# Side chains at the interface of a minibinder and a ThiF family adenylyltransferase

The target, a ThiF family adenylyltransferase or one domain of it: MESYIQGHKVAINALDFSTDIPLVFDRICQKHNIMVLHPYNLGWGGLVTVIAPDSLSLDSLIKPNEEFNEIKIVKYFSNYLKFWGHPQKWIDEILEEYCNEKEKLSPPQLSVGSWIVAGMCTHLLFKIATKREIKKFPEFYFSSINTD

The starting design, a 93-residue minibinder: QSYLERFAEFLENFFDDNPNPRLLVELFKQMMKRFERRRPDNGDDEKYDKYREIFEEILEELEENDDSGKTTSEIIARLIEIIEERRDEIEQQ

The site on the target centered on a helical surface carrying the aromatic residues Tyr76, Tyr80, Phe83 and Trp84, with Lys72, Lys75 and Asn79 alongside. Leu56, the stretch from Ser60 to Lys63, and a loop bearing Phe137 and Pro138 bordered it. The binder met this surface with helix 1, helix 2 and the loop joining them. Below, residues numbered up to 38 are the binder's, and those from 56 upward are the target's.

All structures and binding effects described here were model predictions, not experimental findings. Each candidate was built on and compared with the reference, meaning the best design up to that point.

## Around the target's Phe83

The first candidate had tyrosine in place of Phe10, which lay in helix 1 against the target's Asn79 and Phe83, and valine in place of Asn18, a loop residue that grazed Ser60 and Leu61. Computed binding was about the same, and the starting design remained the reference. Tyr10 kept Phe83 but lost Asn79, Val18 made no lasting contact, and Pro19 left the target's Pro64. The added hydroxyl apparently found nothing useful to do.

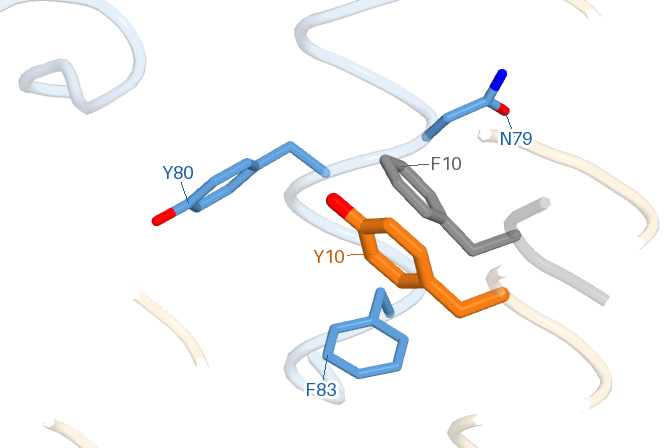
Tyrosine in place of Phe10 is shown by Asn79, Tyr80 and Phe83, with the old side chain gray, the new one orange and target residues blue. Each close-up shows one of several predicted models, with close polar atoms joined by dashes; the description keeps to bonds found in a majority of the models.

Next came alanine in place of Arg6 and serine in place of Arg34. Arg6, in helix 1, had rested on the target's Phe83 and hydrogen-bonded to its backbone, while Arg34, in helix 2, had lain against Trp84. This candidate ranked worse, and the model could not place it with confidence. Arginine's long side chain can cover an aromatic ring, so shortening both probably exposed this patch, though their separate contributions were unknown.

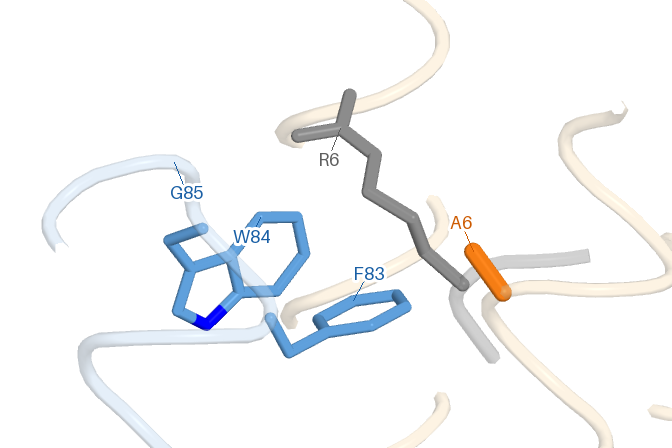
Alanine replaces Arg6 near the target's Phe83, Trp84 and Gly85.

## The loop and the flanking helices

Leucine in place of Pro19 was paired with histidine in place of Leu23. The loop proline had touched the target's Ile62, Lys63 and Pro64, and the leucine, early in helix 2, had sat among Leu56, Ser60, Phe137 and Pro138. The pair was predicted to impair binding and gave no reliable bound structure. A polar imidazole may have suited this largely nonpolar pocket poorly, or the loop may have needed proline's rigidity.

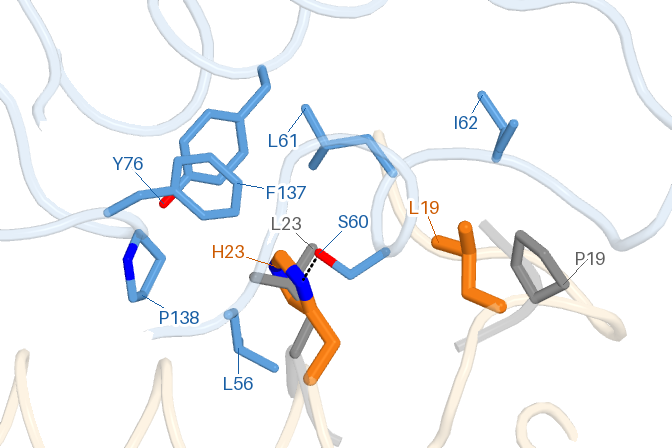
The substitutions at Pro19 and Leu23 appear with the target's Leu56, Ser60, Leu61, Ile62, Tyr76, Phe137 and Pro138.

Another candidate addressed the same pocket with phenylalanine in place of Leu23, on its own. Predicted affinity rose, and this became the reference. The ring kept the leucine's partners and also reached the target's Leu61 and Tyr76. The loop shifted too: Pro19 traded its earlier contacts for Leu61, and Asn20 gained a backbone hydrogen bond with Ser60. The pocket evidently had room that a larger nonpolar side chain could fill.

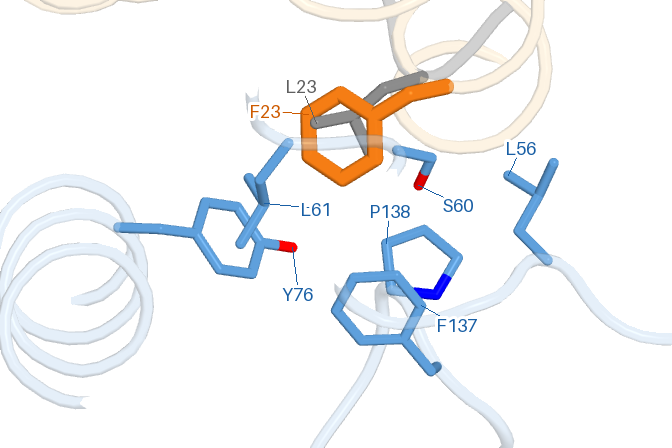
Phenylalanine replaces Leu23 among the target's Leu56, Ser60, Leu61, Tyr76, Phe137 and Pro138.

In helix 1, methionine was tried in place of Phe7, whose ring had leaned on the target's Phe83. The candidate ranked better, so Met7 joined Phe23 in the reference. Its partner was still Phe83, and the contacts alone did not explain the gain. An aliphatic chain may have settled against the target's ring more easily than a second rigid ring did.

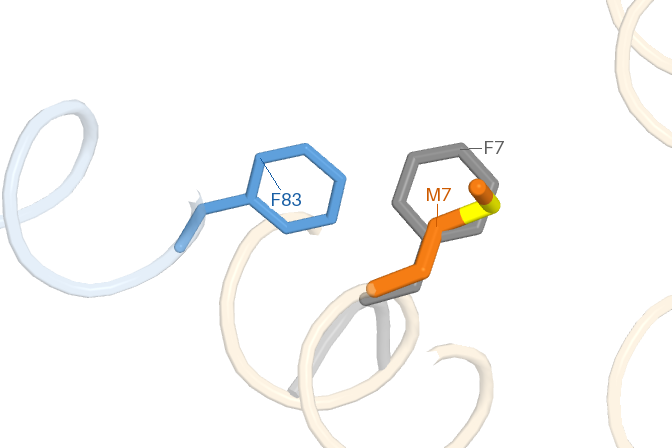
Methionine replaces Phe7 beside the target's Phe83.

Threonine then went in place of Asn20, the loop residue that touched the target's Ser60 and shared a backbone hydrogen bond with it. Predicted affinity hardly moved, and the reference stood. Thr20 preserved both interactions, and Asn18 added a backbone hydrogen bond with Lys63. Since the bond to Ser60 used main-chain atoms, either small polar side chain could presumably serve.

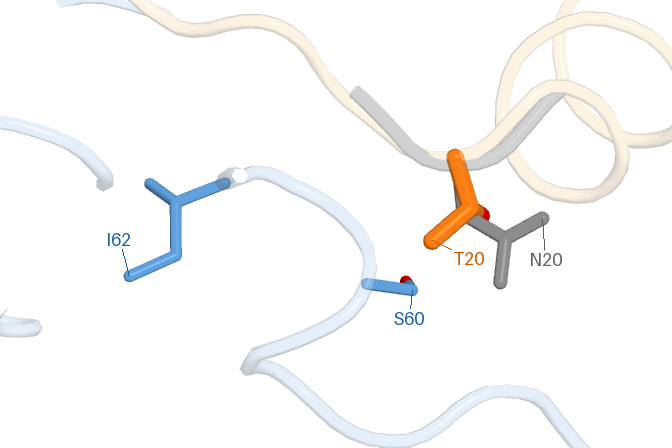
Threonine replaces Asn20 near the target's Ser60 and Ile62.

## The face of helix 2

One candidate combined alanine in place of Phe23 with tyrosine in place of Glu26. Phe23 had occupied the pocket between the target's Leu61, Tyr76 and Phe137, and Glu26 had lain against Leu56 and Pro138. Computed binding went down sharply, and no dependable binding mode emerged. Emptying the pocket was the likeliest cause, given what phenylalanine had gained there, but the tyrosine could also have interfered.

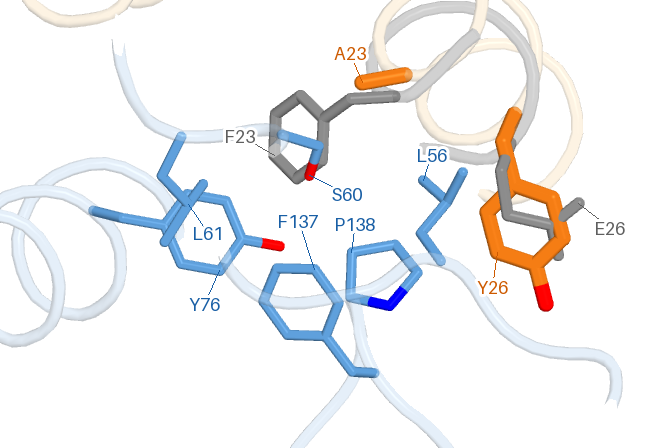
The substitutions at Phe23 and Glu26 appear with the target's Leu56, Ser60, Leu61, Tyr76, Phe137 and Pro138.

Arginine was put in place of Leu27, which had nestled against the target's Tyr76, Tyr80 and Pro138. By the model, this candidate was far less likely to bind, and its position on the target was uncertain. The substitution probably forced a long, charged side chain into the nonpolar center of the interface, where it would shed water without finding a compensating charge.

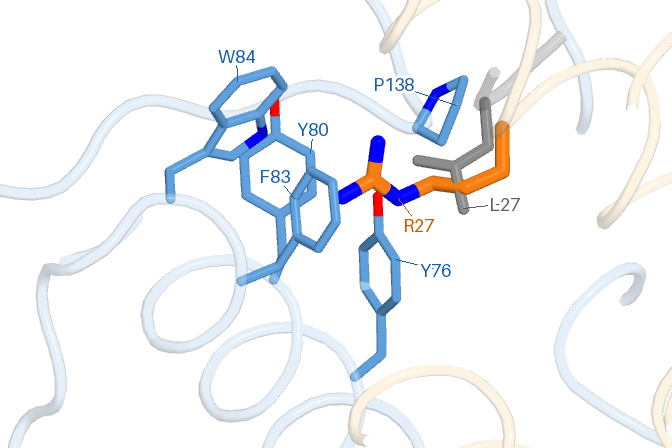
Arginine replaces Leu27 among the target's Tyr76, Tyr80, Phe83, Trp84 and Pro138.

The next candidate carried asparagine in place of Asp16, which only brushed the target's Lys63 from helix 1, and aspartate in place of Glu26, the neighbor of Leu56 and Pro138. It ranked level with the reference and was not kept. Asn16 had no stable partner, and the shorter Asp26 reached only Leu56, while Arg22 picked up Leu56 and Arg6 contacted Phe83. These edge positions seemed tolerant of conservative changes.

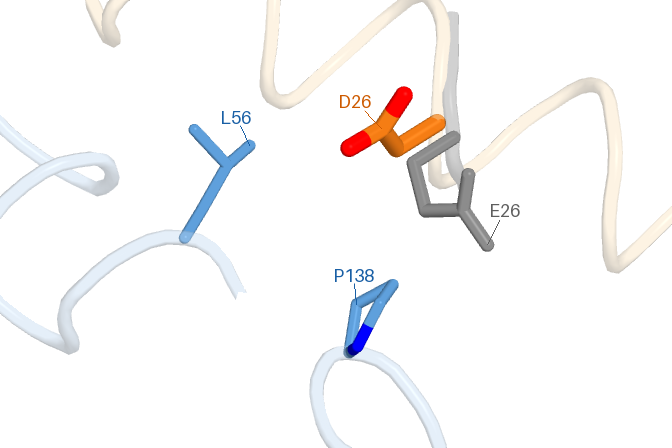
Aspartate replaces Glu26 beside the target's Leu56 and Pro138.

Farther along helix 2, tyrosine was tried in place of Met31, which fitted against the target's Tyr80, Phe83 and Trp84. Predicted affinity fell steeply. Tyr31 touched the same rings and Arg6 contacted Phe83, but Phe10 lost Tyr80 and Asp17 lost a backbone hydrogen bond with Lys63. The bulky, rigid phenol may have nudged helix 1 out of position where methionine had bent to fit.

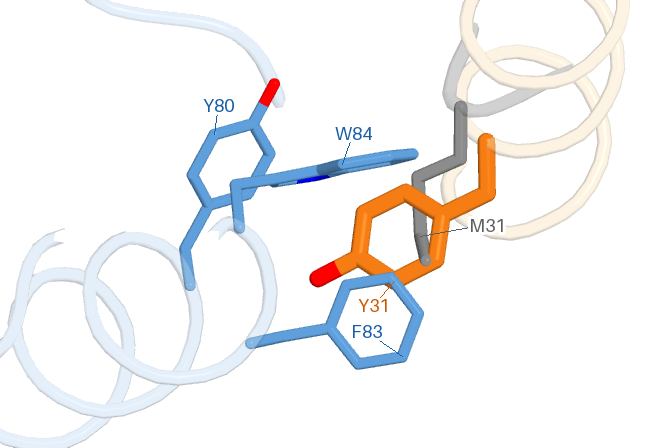
Tyrosine replaces Met31 against the target's Tyr80, Phe83 and Trp84.

## Helix 1 and the margins of the interface

Leucine was introduced in place of Met7, which rested on the target's Phe83. Computed binding was essentially unchanged, and methionine stayed. Leu7 made the same contact, and Arg22 again met Leu56. This supported the idea that position 7 suited a medium-sized aliphatic side chain, with no special need for sulfur.

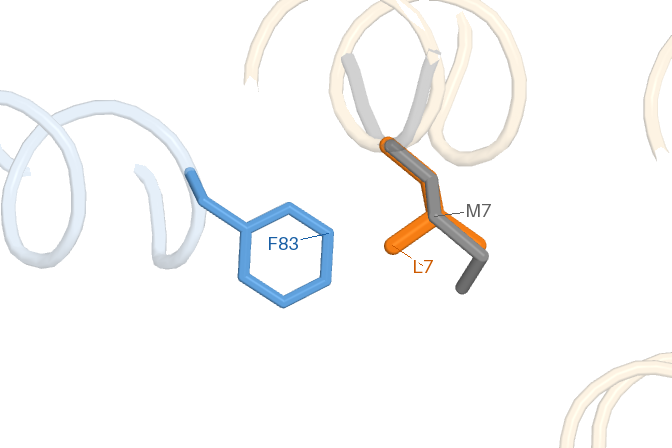
Leucine replaces Met7 beside the target's Phe83.

Valine in place of Phe10 came together with asparagine in place of Asp17. In the reference, Phe10 touched the target's Asn79, Tyr80 and Phe83, while Asp17 formed a salt bridge with Lys72 and a backbone hydrogen bond with Lys63. The candidate ranked far worse. Val10 retained only Phe83, and Asn17 merely skimmed Lys72 and its surroundings. Although Arg6 contacted Phe83, Leu27 lost Pro138 and Met31 lost Tyr80. Valine, short and poorly suited to helices, may have loosened the packing, while asparagine gave up the salt bridge with little in return.

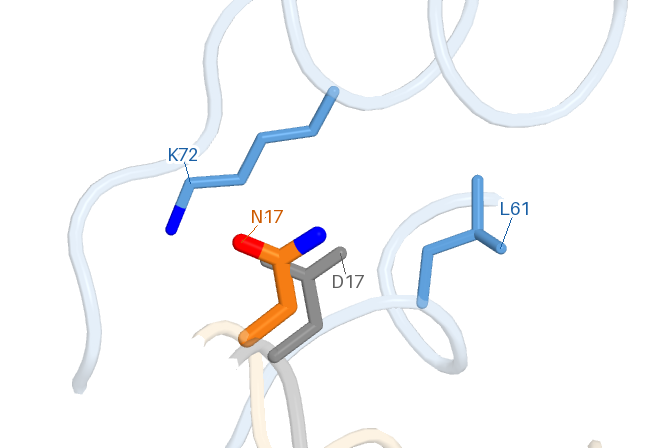
Asparagine replaces Asp17 near the target's Leu61 and Lys72.

Near the start of helix 2, lysine went in place of Arg22, which scarcely reached the target's Leu56. The model found this candidate about as likely to bind as the reference, which was retained. Lys22 settled against Leu56, and Asn18 formed a backbone hydrogen bond with Lys63. Exchanging one long, positive side chain for another at the rim apparently mattered little.

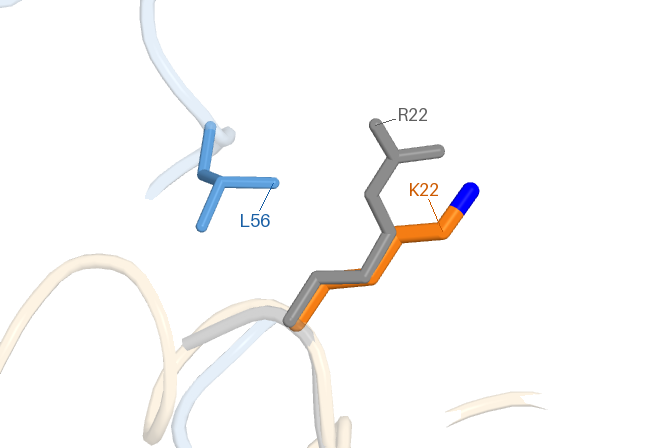
Lysine replaces Arg22 next to the target's Leu56.

Another pairing put leucine in place of Phe10 and isoleucine in place of Asp17, replacing the ring against the target's Asn79, Tyr80 and Phe83 and the acid that paired with Lys72. It was predicted to improve binding, and both substitutions entered the reference. Leu10 held Asn79 and Phe83. Ile17 lay against Lys72, Lys75 and Tyr76 and made a backbone hydrogen bond to Lys72. Nearby, Asp16 gained a salt bridge with Lys75, Asn18 a hydrogen bond to Glu66, and Arg6 a contact with Phe83.

Lysine's hydrocarbon stem offers a nonpolar surface, which isoleucine could probably exploit better than asparagine had. Leucine also reaches farther than valine and favors a helix. Neither substitution was tested alone, so the gain belonged to the pair.

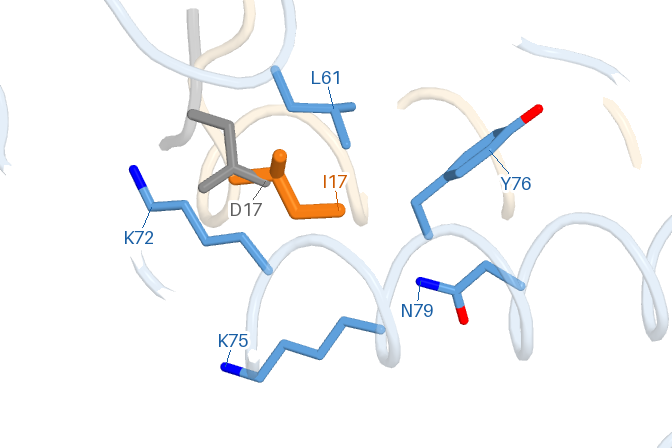
Isoleucine replaces Asp17 among the target's Leu61, Lys72, Lys75, Tyr76 and Asn79.

Lysine was then tried in place of Phe15, a helix 1 residue with no persistent target contact. Computed binding went down, and Phe15 was kept. Lys15 did not engage the target either, so interface contacts offered no explanation. The phenylalanine may have helped hold the binder's own helices together.

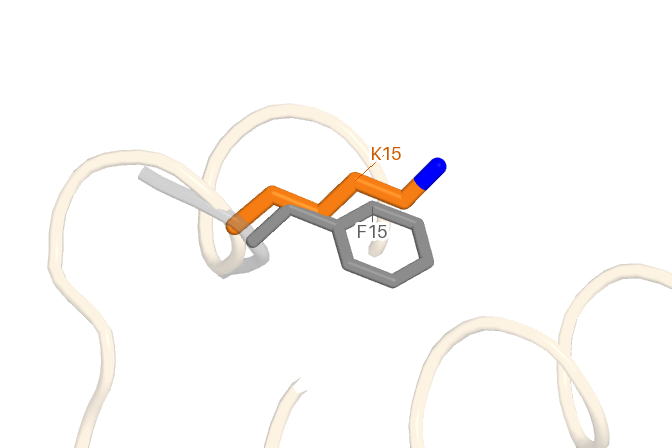
Lysine replaces Phe15, with no target residue close enough to be drawn.

In helix 2, leucine went in place of Val25, which likewise had no steady partner on the target. The candidate ranked about the same, leaving the reference as it was. Leu25 also stayed clear of the target, and a modest increase in nonpolar bulk seemed easy to accommodate there.

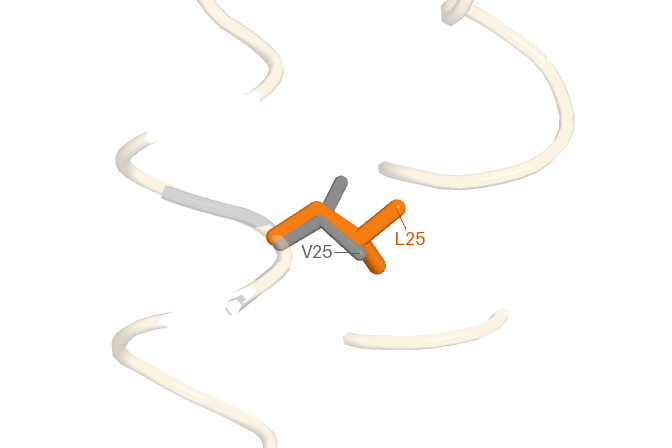
Leucine replaces Val25, with no target residue near enough to appear.

## The interface as a whole

The best design overall carried Met7, Leu10, Ile17 and Phe23. It ranked far better than the starting design, and its interface was predicted with confidence.

Its sequence: QSYLERMAELLENFFDINPNPRFLVELFKQMMKRFERRRPDNGDDEKYDKYREIFEEILEELEENDDSGKTTSEIIARLIEIIEERRDEIEQQ

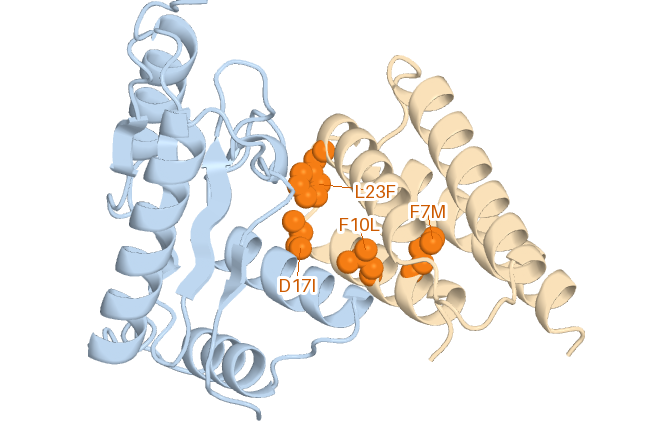
The whole final complex is shown with the target pale blue, the binder pale orange and the side chains that differ from the start as orange spheres.

The predictions favored a nonpolar core on the binder's helix 2. It comprised phenylalanine at 23, filling the pocket by the target's Leu61, Tyr76 and Phe137, leucine at 27 against Tyr76 and Tyr80, and flexible methionine at 31 against Tyr80, Phe83 and Trp84. On helix 1 they favored aliphatic side chains: methionine or leucine at 7 on Phe83, and leucine at 10 together with isoleucine at 17, the latter lying along Lys72, Lys75 and Tyr76.

Around this core, the preferred design kept Arg6 and Arg34 over the target's Phe83 and Trp84, although Arg34 sat close to the like charge of Lys135. Asp16, Asn18 and the backbone of Asn20 supplied polar links to Lys75, Glu66 and Ser60. Conservative changes at binder positions 20, 22, 25 and 26 made little computed difference.

The predictions argued most strongly against arginine at 27, tyrosine at 31, alanine at 23 combined with tyrosine at 26, and valine at 10 combined with asparagine at 17. They also disfavored shortening Arg6 and Arg34 together, pairing histidine at 23 with leucine at 19, and putting lysine in place of Phe15, even though that residue lay away from the target.